User: The target is a PadR family transcriptional regulator from Haloarculaceae, and the binder is a 92-residue minibinder. Where do they meet?

Target: MAKEDRQQQVLQFLAEYDLALPPRAIYRNLRLHYNITFGYSSVDNYLDEFVEEGLCDRVDPEKLEERELVSLPSGRTHRAYYIITEKGRDKLSD

Starting binder: VTAAAFAKLSRKDQNVKLQVVLYTVFKLYKKKGKKAKKLSKGSAKEVIKAGKKLLKEEGSDIAAELIDLLVKKLGEDKAARLIIDYADEYNQ

Predicted structure:
């Protein structure tokens, strides 16, 4: 399976769920429901690439505990949750 | 909140409310020391029913109704698995 196909699966998963999720939850549910064969580190890398391309946002889990969906500052990756953007949804329509 | 009131919320606010459901289930299992393994031994329907019961014990019928919206969004199997993953994530 080509990298672009694997990236498409991850982006499709994020669009289906449309929730801010930690990388482990993303990976576990990709394995279980999407039957992916690639590993956690690949998923983590694709999430970083999606953020760089504006397809996903990193959100602050502490603000989620406070009932707010707040984007993390650029470059902050530690303990981030990931959610698809409208640009990411538009990418899937291509 | 009713389904109608939920539908009027922005995408961000809908997302936050569904996230709070998952996080509340996680906190209850962490605080009580129960392992997600007990939750994962049930069918998807049993997991969802248990999640609703826990949220009603928090005194919020609104939060229990939000589980139904999560199920409508993802289906029973995916919603149940996500609930289990949140309950399990911080117990490892």
């Amino acid at each position: 399976m080509a990298k672009e196909d694997r990236q498409q699966q991850v982006l499709q998963f994020l669009a289906e769920y449309d929730l801010a999720l930690p990388p482990r939850a993303i990976y576990r549910n990709l394995r279980l429901h999407y039957n992916i064969t690639f590993g956690y580190s690949s998923v983590d890398n694709y999430l970083d690439e999606f953020v760089e391309e504006g397809l996903c946002d990193r959100v602050d889990p502490e603000k989620l505990e406070e009932r707010e969906l707040v984007s993390l500052p650029s470059g902050r990756t530690h303990r981030a949750y990931y959610i698809i953007t409208e640009k990411g949804r538009d990418k899937l329509s291509d | 909140v009713t389904a109608a009131a939920f539908a009027k919320l922005s995408r961000k606010d809908q997302n936050v409310k569904l996230q709070v459901v998952l996080y509340t289930v996680f906190k209850l299992y962490k605080k009580k020391g129960k392992k997600a393994k007990k939750l994962s031994k049930g069918s998807a329907k049993e997991v969802i029913k248990a999640g609703k019961k826990l949220l009603k014990e928090e005194g919020s019928d609104i939060a229990a109704e939000l589980i139904d919206l999560l199920v409508k969004k993802l289906g029973e199997d995916k919603a149940a698995r996500l609930i289990i993953d949140y309950a399990d994530e911080y117990n490892q």

Reply: Binder helices 2, 5 and 6 cover a patch around target Y17, L19, A20 and L21, bordered by charged target residues including E16, D18, R28, E65 and R67. All structures and binding changes here are computed, not measured. Each mutant is compared with the parent, the best design so far, and residues belong to the binder unless marked as the target's.

User: I only have budget for mutants that improve predicted binding. Does Q19→I with Y23→H qualify?

Reply: In helix 2, Q19 lies against target L19, A20 and L64 and hydrogen-bonds to the target A20 backbone, while Y23 touches target E65. The mutant doesn't qualify; predicted binding goes down. No reliable pose emerges. Isoleucine cannot make that hydrogen bond, though either substitution could be responsible.

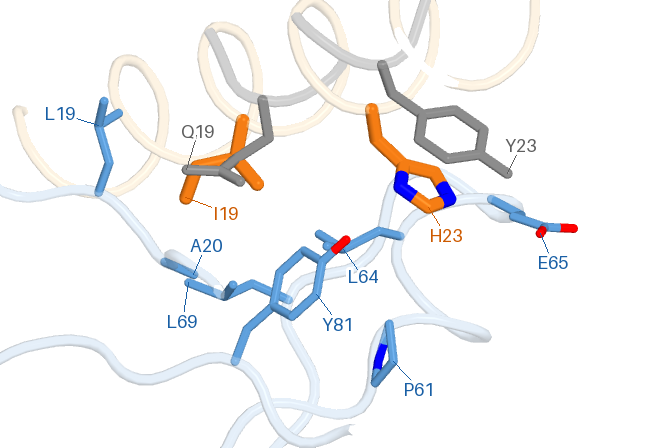
Q19→I and Y23→H near target L19, A20, L64 and E65, with old side chains gray, new ones orange and target residues blue. The close-ups each come from a single predicted structure, whose polar contacts are dashed; the description keeps to bonds found in a majority of the models.

User: Is D85→L with Y90→Q an upgrade?

Reply: D85 in helix 6 touches target R28 and hydrogen-bonds to target N29; loop residue Y90 grazes target Y81. No, it is a predicted downgrade. L85 keeps both neighbours without the hydrogen bond, Q90 makes no lasting contact, and nearby contacts shift. That polar patch probably suits aspartate better.

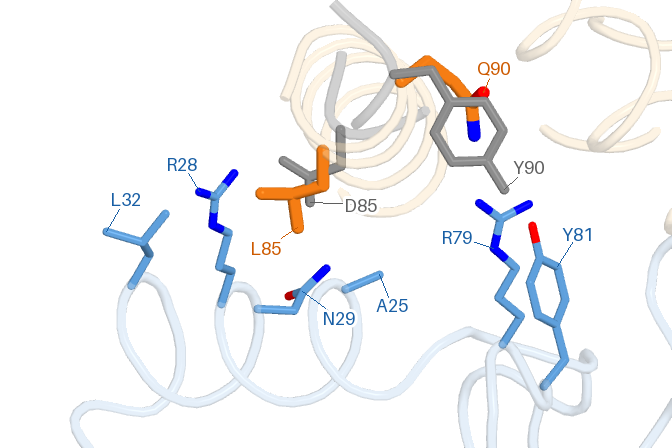
D85→L and Y90→Q near target R28, N29 and Y81.

User: Does R11→L with V16→R confer improved recognition of the target?

Reply: In helix 2, R11 forms a salt bridge with target D18 and a hydrogen bond to the target I84 backbone; V16 rests against target R67. No, predicted recognition worsens sharply. The binder's placement becomes uncertain. Losing a salt bridge and bringing two arginines together may both hurt.

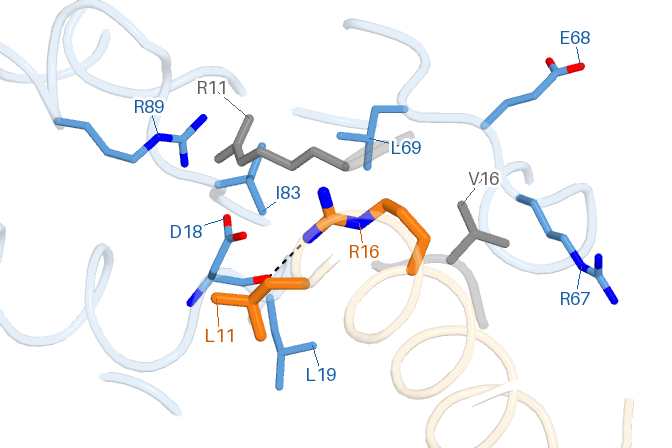
R11→L and V16→R near target D18, R67 and R89.

User: Characterise the expected binding outcome of N15→H with E89→H.

Reply: N15 in helix 2 hydrogen-bonds to the target D18 backbone and touches target L19; E89 in helix 6 meets target R24. Predicted binding is impaired. Without a dependable pose the cause is unclear, but a rigid ring may fit poorly at 15, and 89 loses a negative charge beside an arginine.

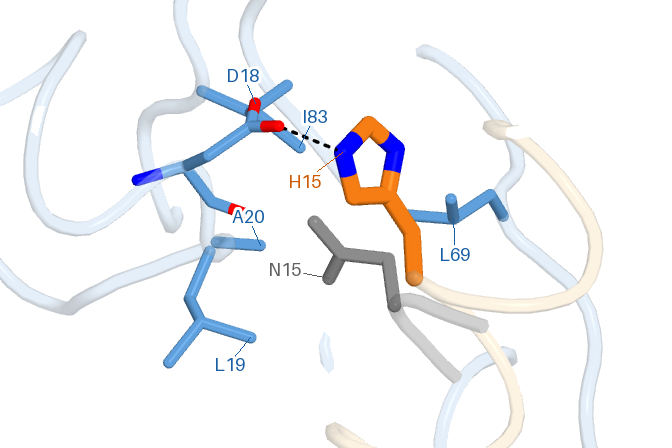
N15→H near target D18 and L19.

User: True or false: the N15→D, Q19→S mutant is predicted to bind less tightly than the parent.

Reply: These two amides hydrogen-bond to the backbone of target D18 and A20. True, it is predicted to bind far less tightly. No clear arrangement emerges. Aspartate may repel target D18, and serine may be too short to replace glutamine.

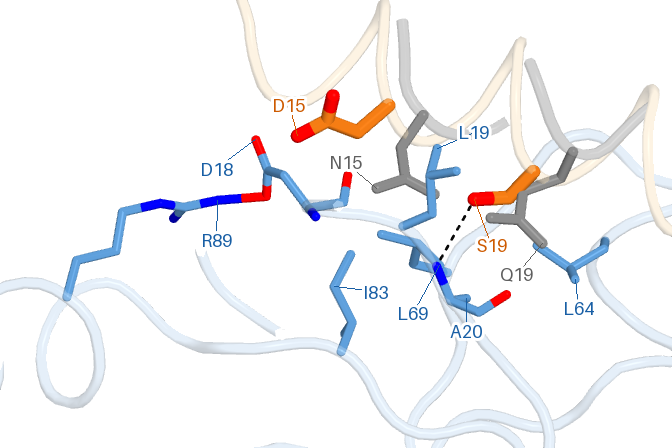
N15→D and Q19→S near target D18, L19 and A20.

User: Does K78→M alone qualify for my budget?

Reply: K78 in helix 6 forms a salt bridge with target E16 and lies against target Y17 and H33. It doesn't; predicted binding drops steeply. The complex has no trustworthy pose. Methionine is similarly long but uncharged, which suggests that the charge matters.

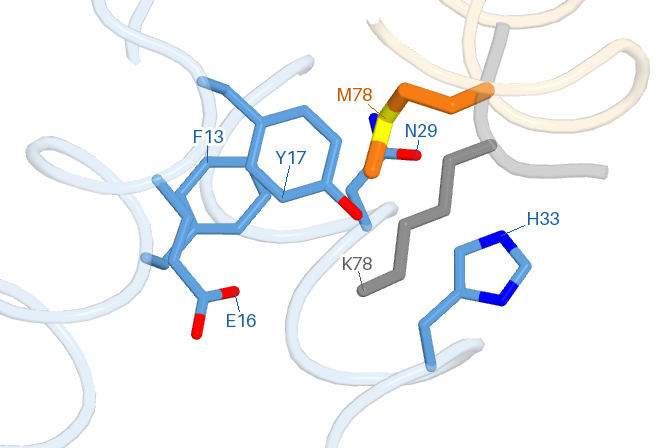
K78→M near target E16, Y17 and H33.

User: Is R11→N with K12→N an upgrade?

Reply: R11 pairs with target D18, and its neighbour K12 leans on target L69. No, it is modelled as a downgrade. Neither asparagine holds a contact, although N15 gains a hydrogen bond to target D18. These positions probably need longer side chains to reach the target.

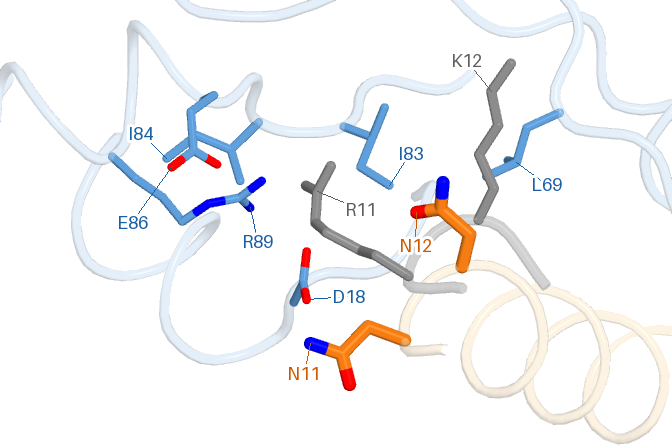
R11→N and K12→N near target D18, L69 and E86.

User: Does V16→K with L74→W improve recognition?

Reply: V16 touches target R67, and L74 in helix 5 sits against target Y17. No, computed recognition is much worse. The pose is unresolved, but lysine may repel the arginine and tryptophan may crowd the tyrosine.

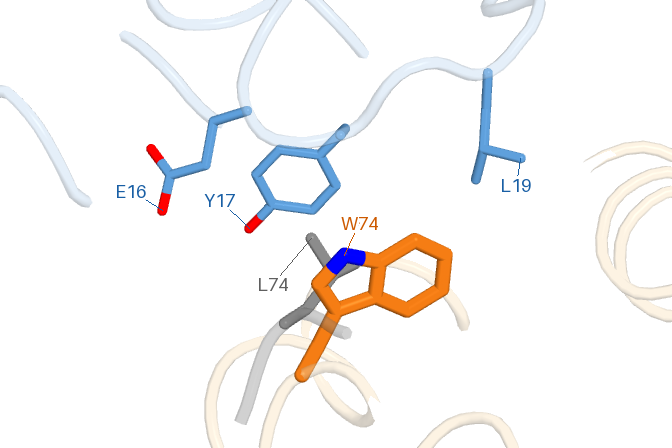
L74→W near target E16, Y17 and L19.

User: Characterise the modelled binding outcome of I62→E.

Reply: I62 in helix 5 has no persistent target contact. Predicted binding improves, making this the parent. E62 just reaches target R67, and R81 gains contact with target N29. Attraction to the arginine is plausible, though so light a touch is thin evidence.

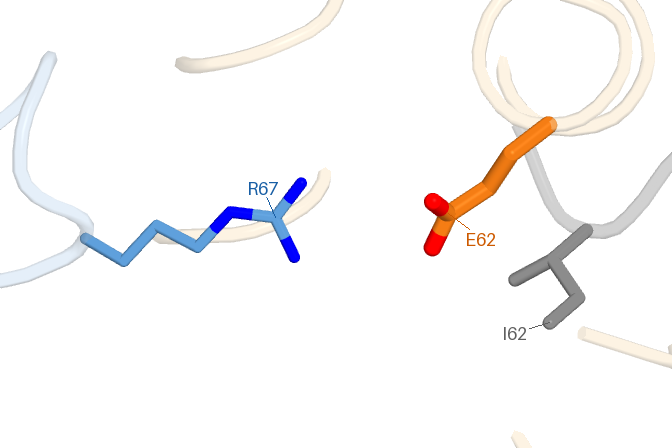
I62→E near target R67.

User: True or false: the V20→S mutant is expected to bind less tightly than the parent.

Reply: V20 in helix 2 rests against target R67. True, its predicted binding is weaker. Serine keeps that contact and adds a hydrogen bond, but R11 loses its bond to the target I84 backbone and R81 leaves target N29. The new bond may not repay the loss of valine's nonpolar surface.

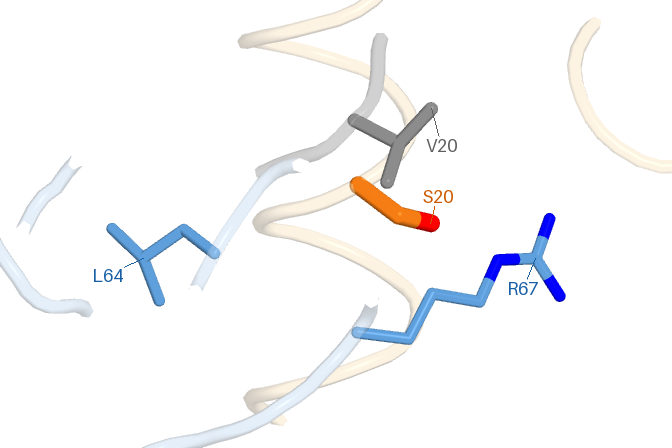
V20→S near target L64 and R67.

User: Does K12→E earn a place in my budget?

Reply: K12 lies against target L69. It doesn't; predicted binding goes down. E12 only skims that leucine, although V16 now reaches it and K27 pairs with target E65. As with asparagine earlier, the shorter side chain may offer too little hydrocarbon surface.

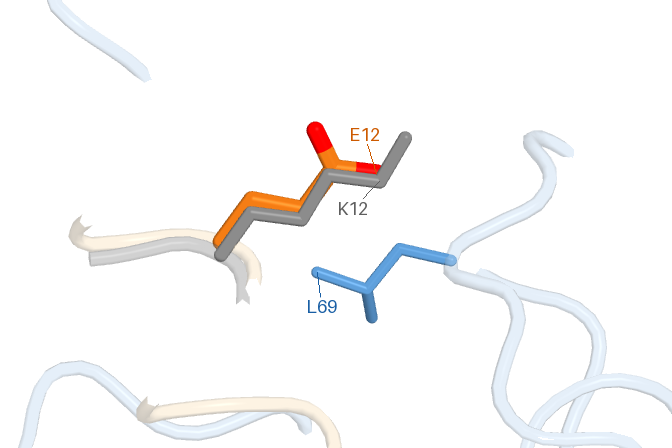
K12→E near target L69.

User: Is V1→M with R81→Q an upgrade?

Reply: V1, in the terminal loop, makes no regular target contact; R81 in helix 6 touches target N29 and L32. Yes, a predicted upgrade, and both substitutions carry forward. M1 stays off the interface and Q81 retains target L32. Y23 gains target P61, and K27 forms a salt bridge with target E65. Glutamine may let the binder settle better, but its effect isn't isolated.

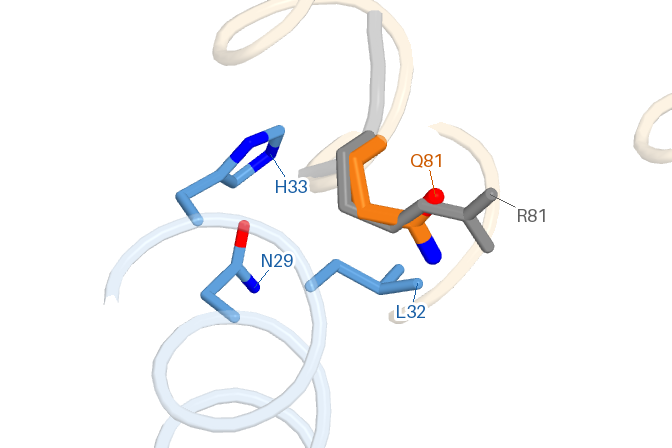
R81→Q near target N29, L32 and H33.

User: Does L70→F with D77→N confer improved recognition?

Reply: L70 in helix 5 brushes target L19, and D77 in helix 6 brushes target H33. No, predicted recognition worsens greatly. F70 meets target L19 more fully and N77 remains marginal, while K73 loses its hydrogen bond to the target Y17 backbone. The ring may displace helix 5, though the contacts hardly explain so large a drop.

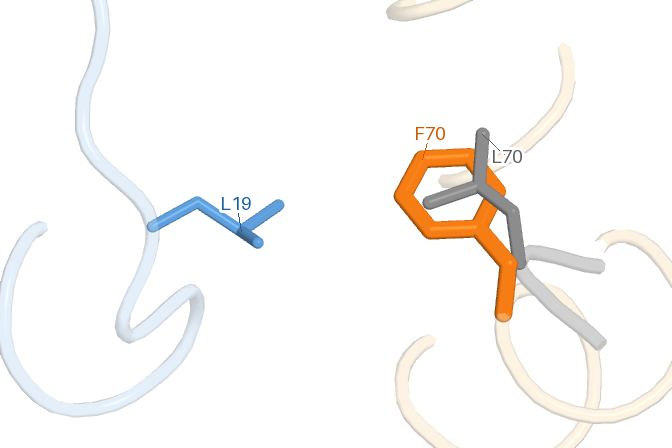
L70→F near target L19.

User: Characterise the computed binding outcome of V16→W with K78→L.

Reply: V16 touches target R67 and L69; K78 pairs with target E16 beside target Y17 and H33. Predicted binding is severely impaired. No convincing pose remains. Losing the lysine's charge is again a likely cause, and tryptophan may be too bulky.

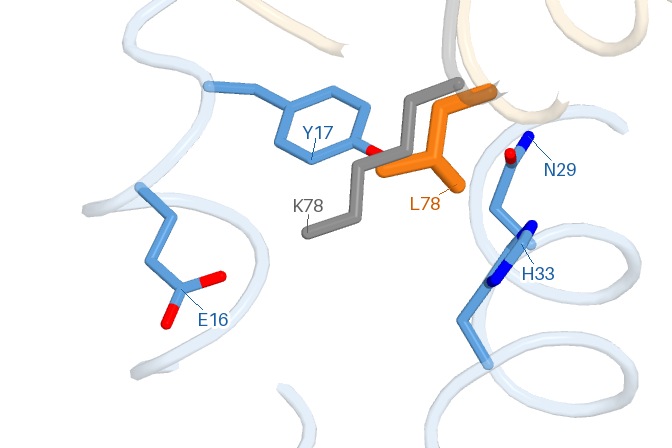
K78→L near target E16, Y17 and H33.

User: True or false: the Q19→N, Y86→F mutant is predicted to bind less tightly than the parent.

Reply: Both old residues hydrogen-bond to the target A20 backbone, and Y86 in helix 6 also lies against target L21, P22 and Y81. False; it is predicted to bind more tightly and becomes the parent. N19 keeps glutamine's contacts and adds target L69, while F86 keeps the ring contacts without the hydrogen bond. The shorter amide may fit better and the hydroxyl seems dispensable, but neither can take sole credit.

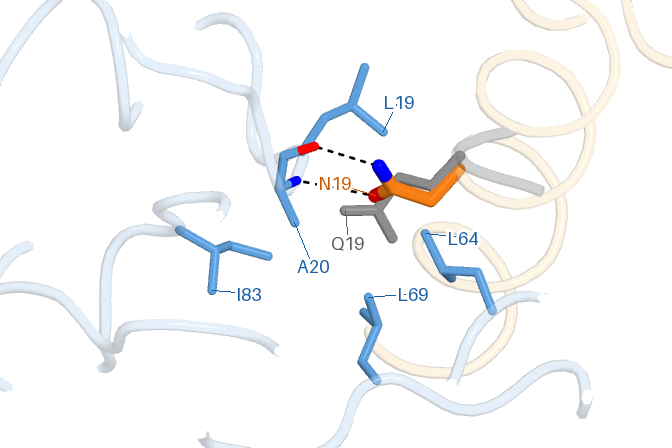
Q19→N near target L19, A20, L64 and L69.

User: Does K78→M with D85→N qualify for my budget?

Reply: K78 forms a salt bridge with target E16. D85 now forms one with target R28, besides bonding to target N29. It doesn't; computed binding falls a long way. The binder has no well-defined placement, plausibly because both charge pairs are removed.

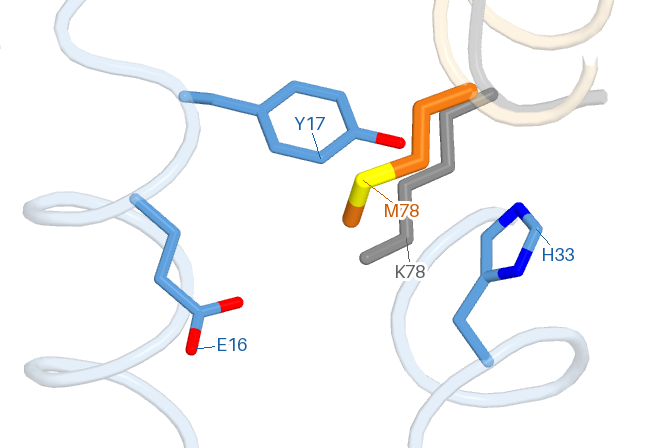
K78→M near target E16, Y17 and H33.

User: Is N15→Q with K35→T an upgrade?

Reply: N15 touches target D18 and hydrogen-bonds to its backbone; loop residue K35 has no stable target contact. Yes, a predicted upgrade, and both are kept. Q15 retains the backbone bond, adds one to the target D18 side chain and reaches target I83, while T35 stays uninvolved. Glutamine's extra reach is the likelier explanation, though it isn't tested alone.

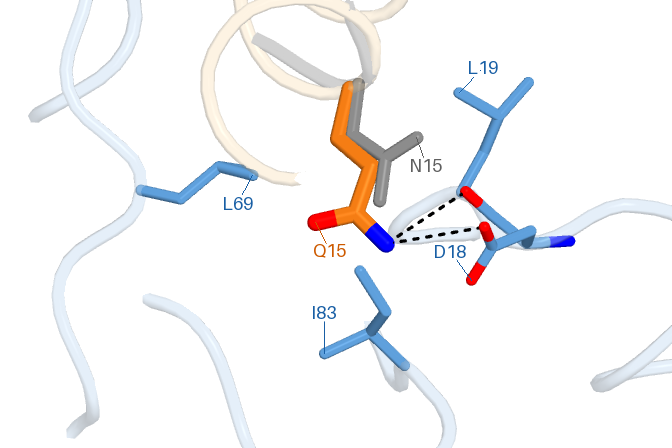
N15→Q near target D18, L19 and I83.

User: Does V20→S with V25→A improve recognition?

Reply: V20 meets target R67; V25, also in helix 2, doesn't consistently touch the target. No, predicted recognition worsens markedly. S20 only grazes target L64 and R67, N19 loses target L69, and Y23 loses target L64 and a hydrogen bond to target E65. Serine is already unfavourable alone, and alanine may further loosen the helix's support.

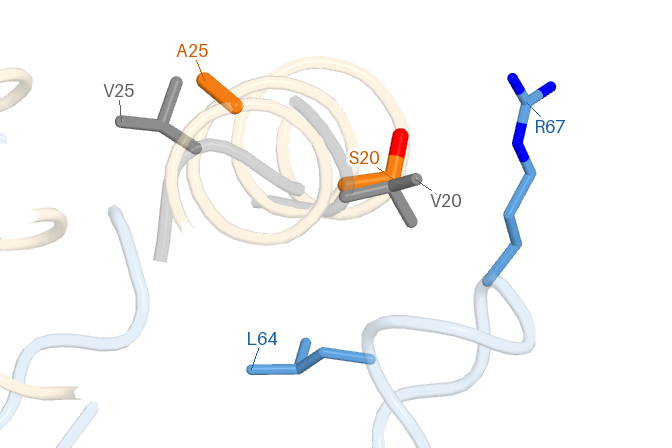
V20→S and V25→A with target L64 and R67.

User: Characterise the expected binding outcome of E62→S with L82→R.

Reply: E62 has no lasting target contact in this parent, and L82 in helix 6 rests on target Y17. Predicted binding is heavily impaired. S62 stays off the interface, while R82 touches target Y17 and bonds to its backbone. In helix 2, K12, Q15 and V16 lose target L69, I83 and R67 respectively. Accommodating arginine may shift the binder, and removing the previously helpful glutamate may also cost.

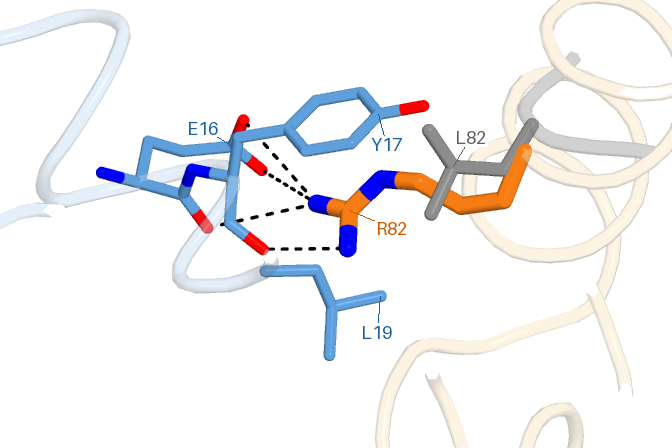
L82→R near target E16, Y17 and L19, with the old binder laid onto the new pose.

User: Which design is best overall?

Reply: The one carrying V1→M, N15→Q, Q19→N, K35→T, I62→E, R81→Q and Y86→F. It is predicted to bind far better than the start, with a confidently modelled interface.

Final binder: MTAAAFAKLSRKDQQVKLNVVLYTVFKLYKKKGKTAKKLSKGSAKEVIKAGKKLLKEEGSDEAAELIDLLVKKLGEDKAAQLIIDFADEYNQ

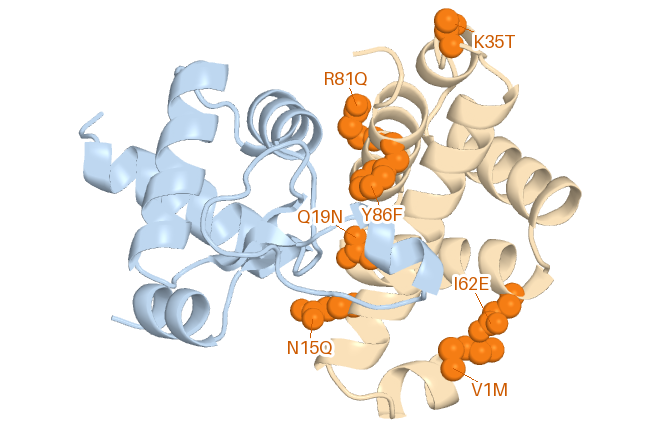
The final complex, with the target pale blue, the binder pale orange and side chains that differ from the start as orange spheres.

User: What does this target want from a binder?

Reply: The predictions favour complementary charges around a closely fitted centre. The clearest case is K78 opposite target E16, since every mutant that removes it fares far worse. R11 pairs with target D18 and E86, K27 with target E65, and D85 and D88 with target R28. Glutamate is also preferred to isoleucine at 62, for less certain reasons.

In the centre, they favour neutral amides that hydrogen-bond to the target backbone: Q15 at target D18 and N19 at target A20. Around these sit modest nonpolar side chains, with V16 and V20 against target R67 and L74 and L82 against target Y17. The long K12 side chain reaches target L69, and the rings of Y23 and F86 both meet target Y81.

The predictions argue against neutralising the salt bridges, shortening 11 or 12, putting serine at 20, or adding bulk or positive charge at 16. Larger residues at 70, 74 and 82 also look unfavourable, although those warnings, like most here, rest on paired substitutions.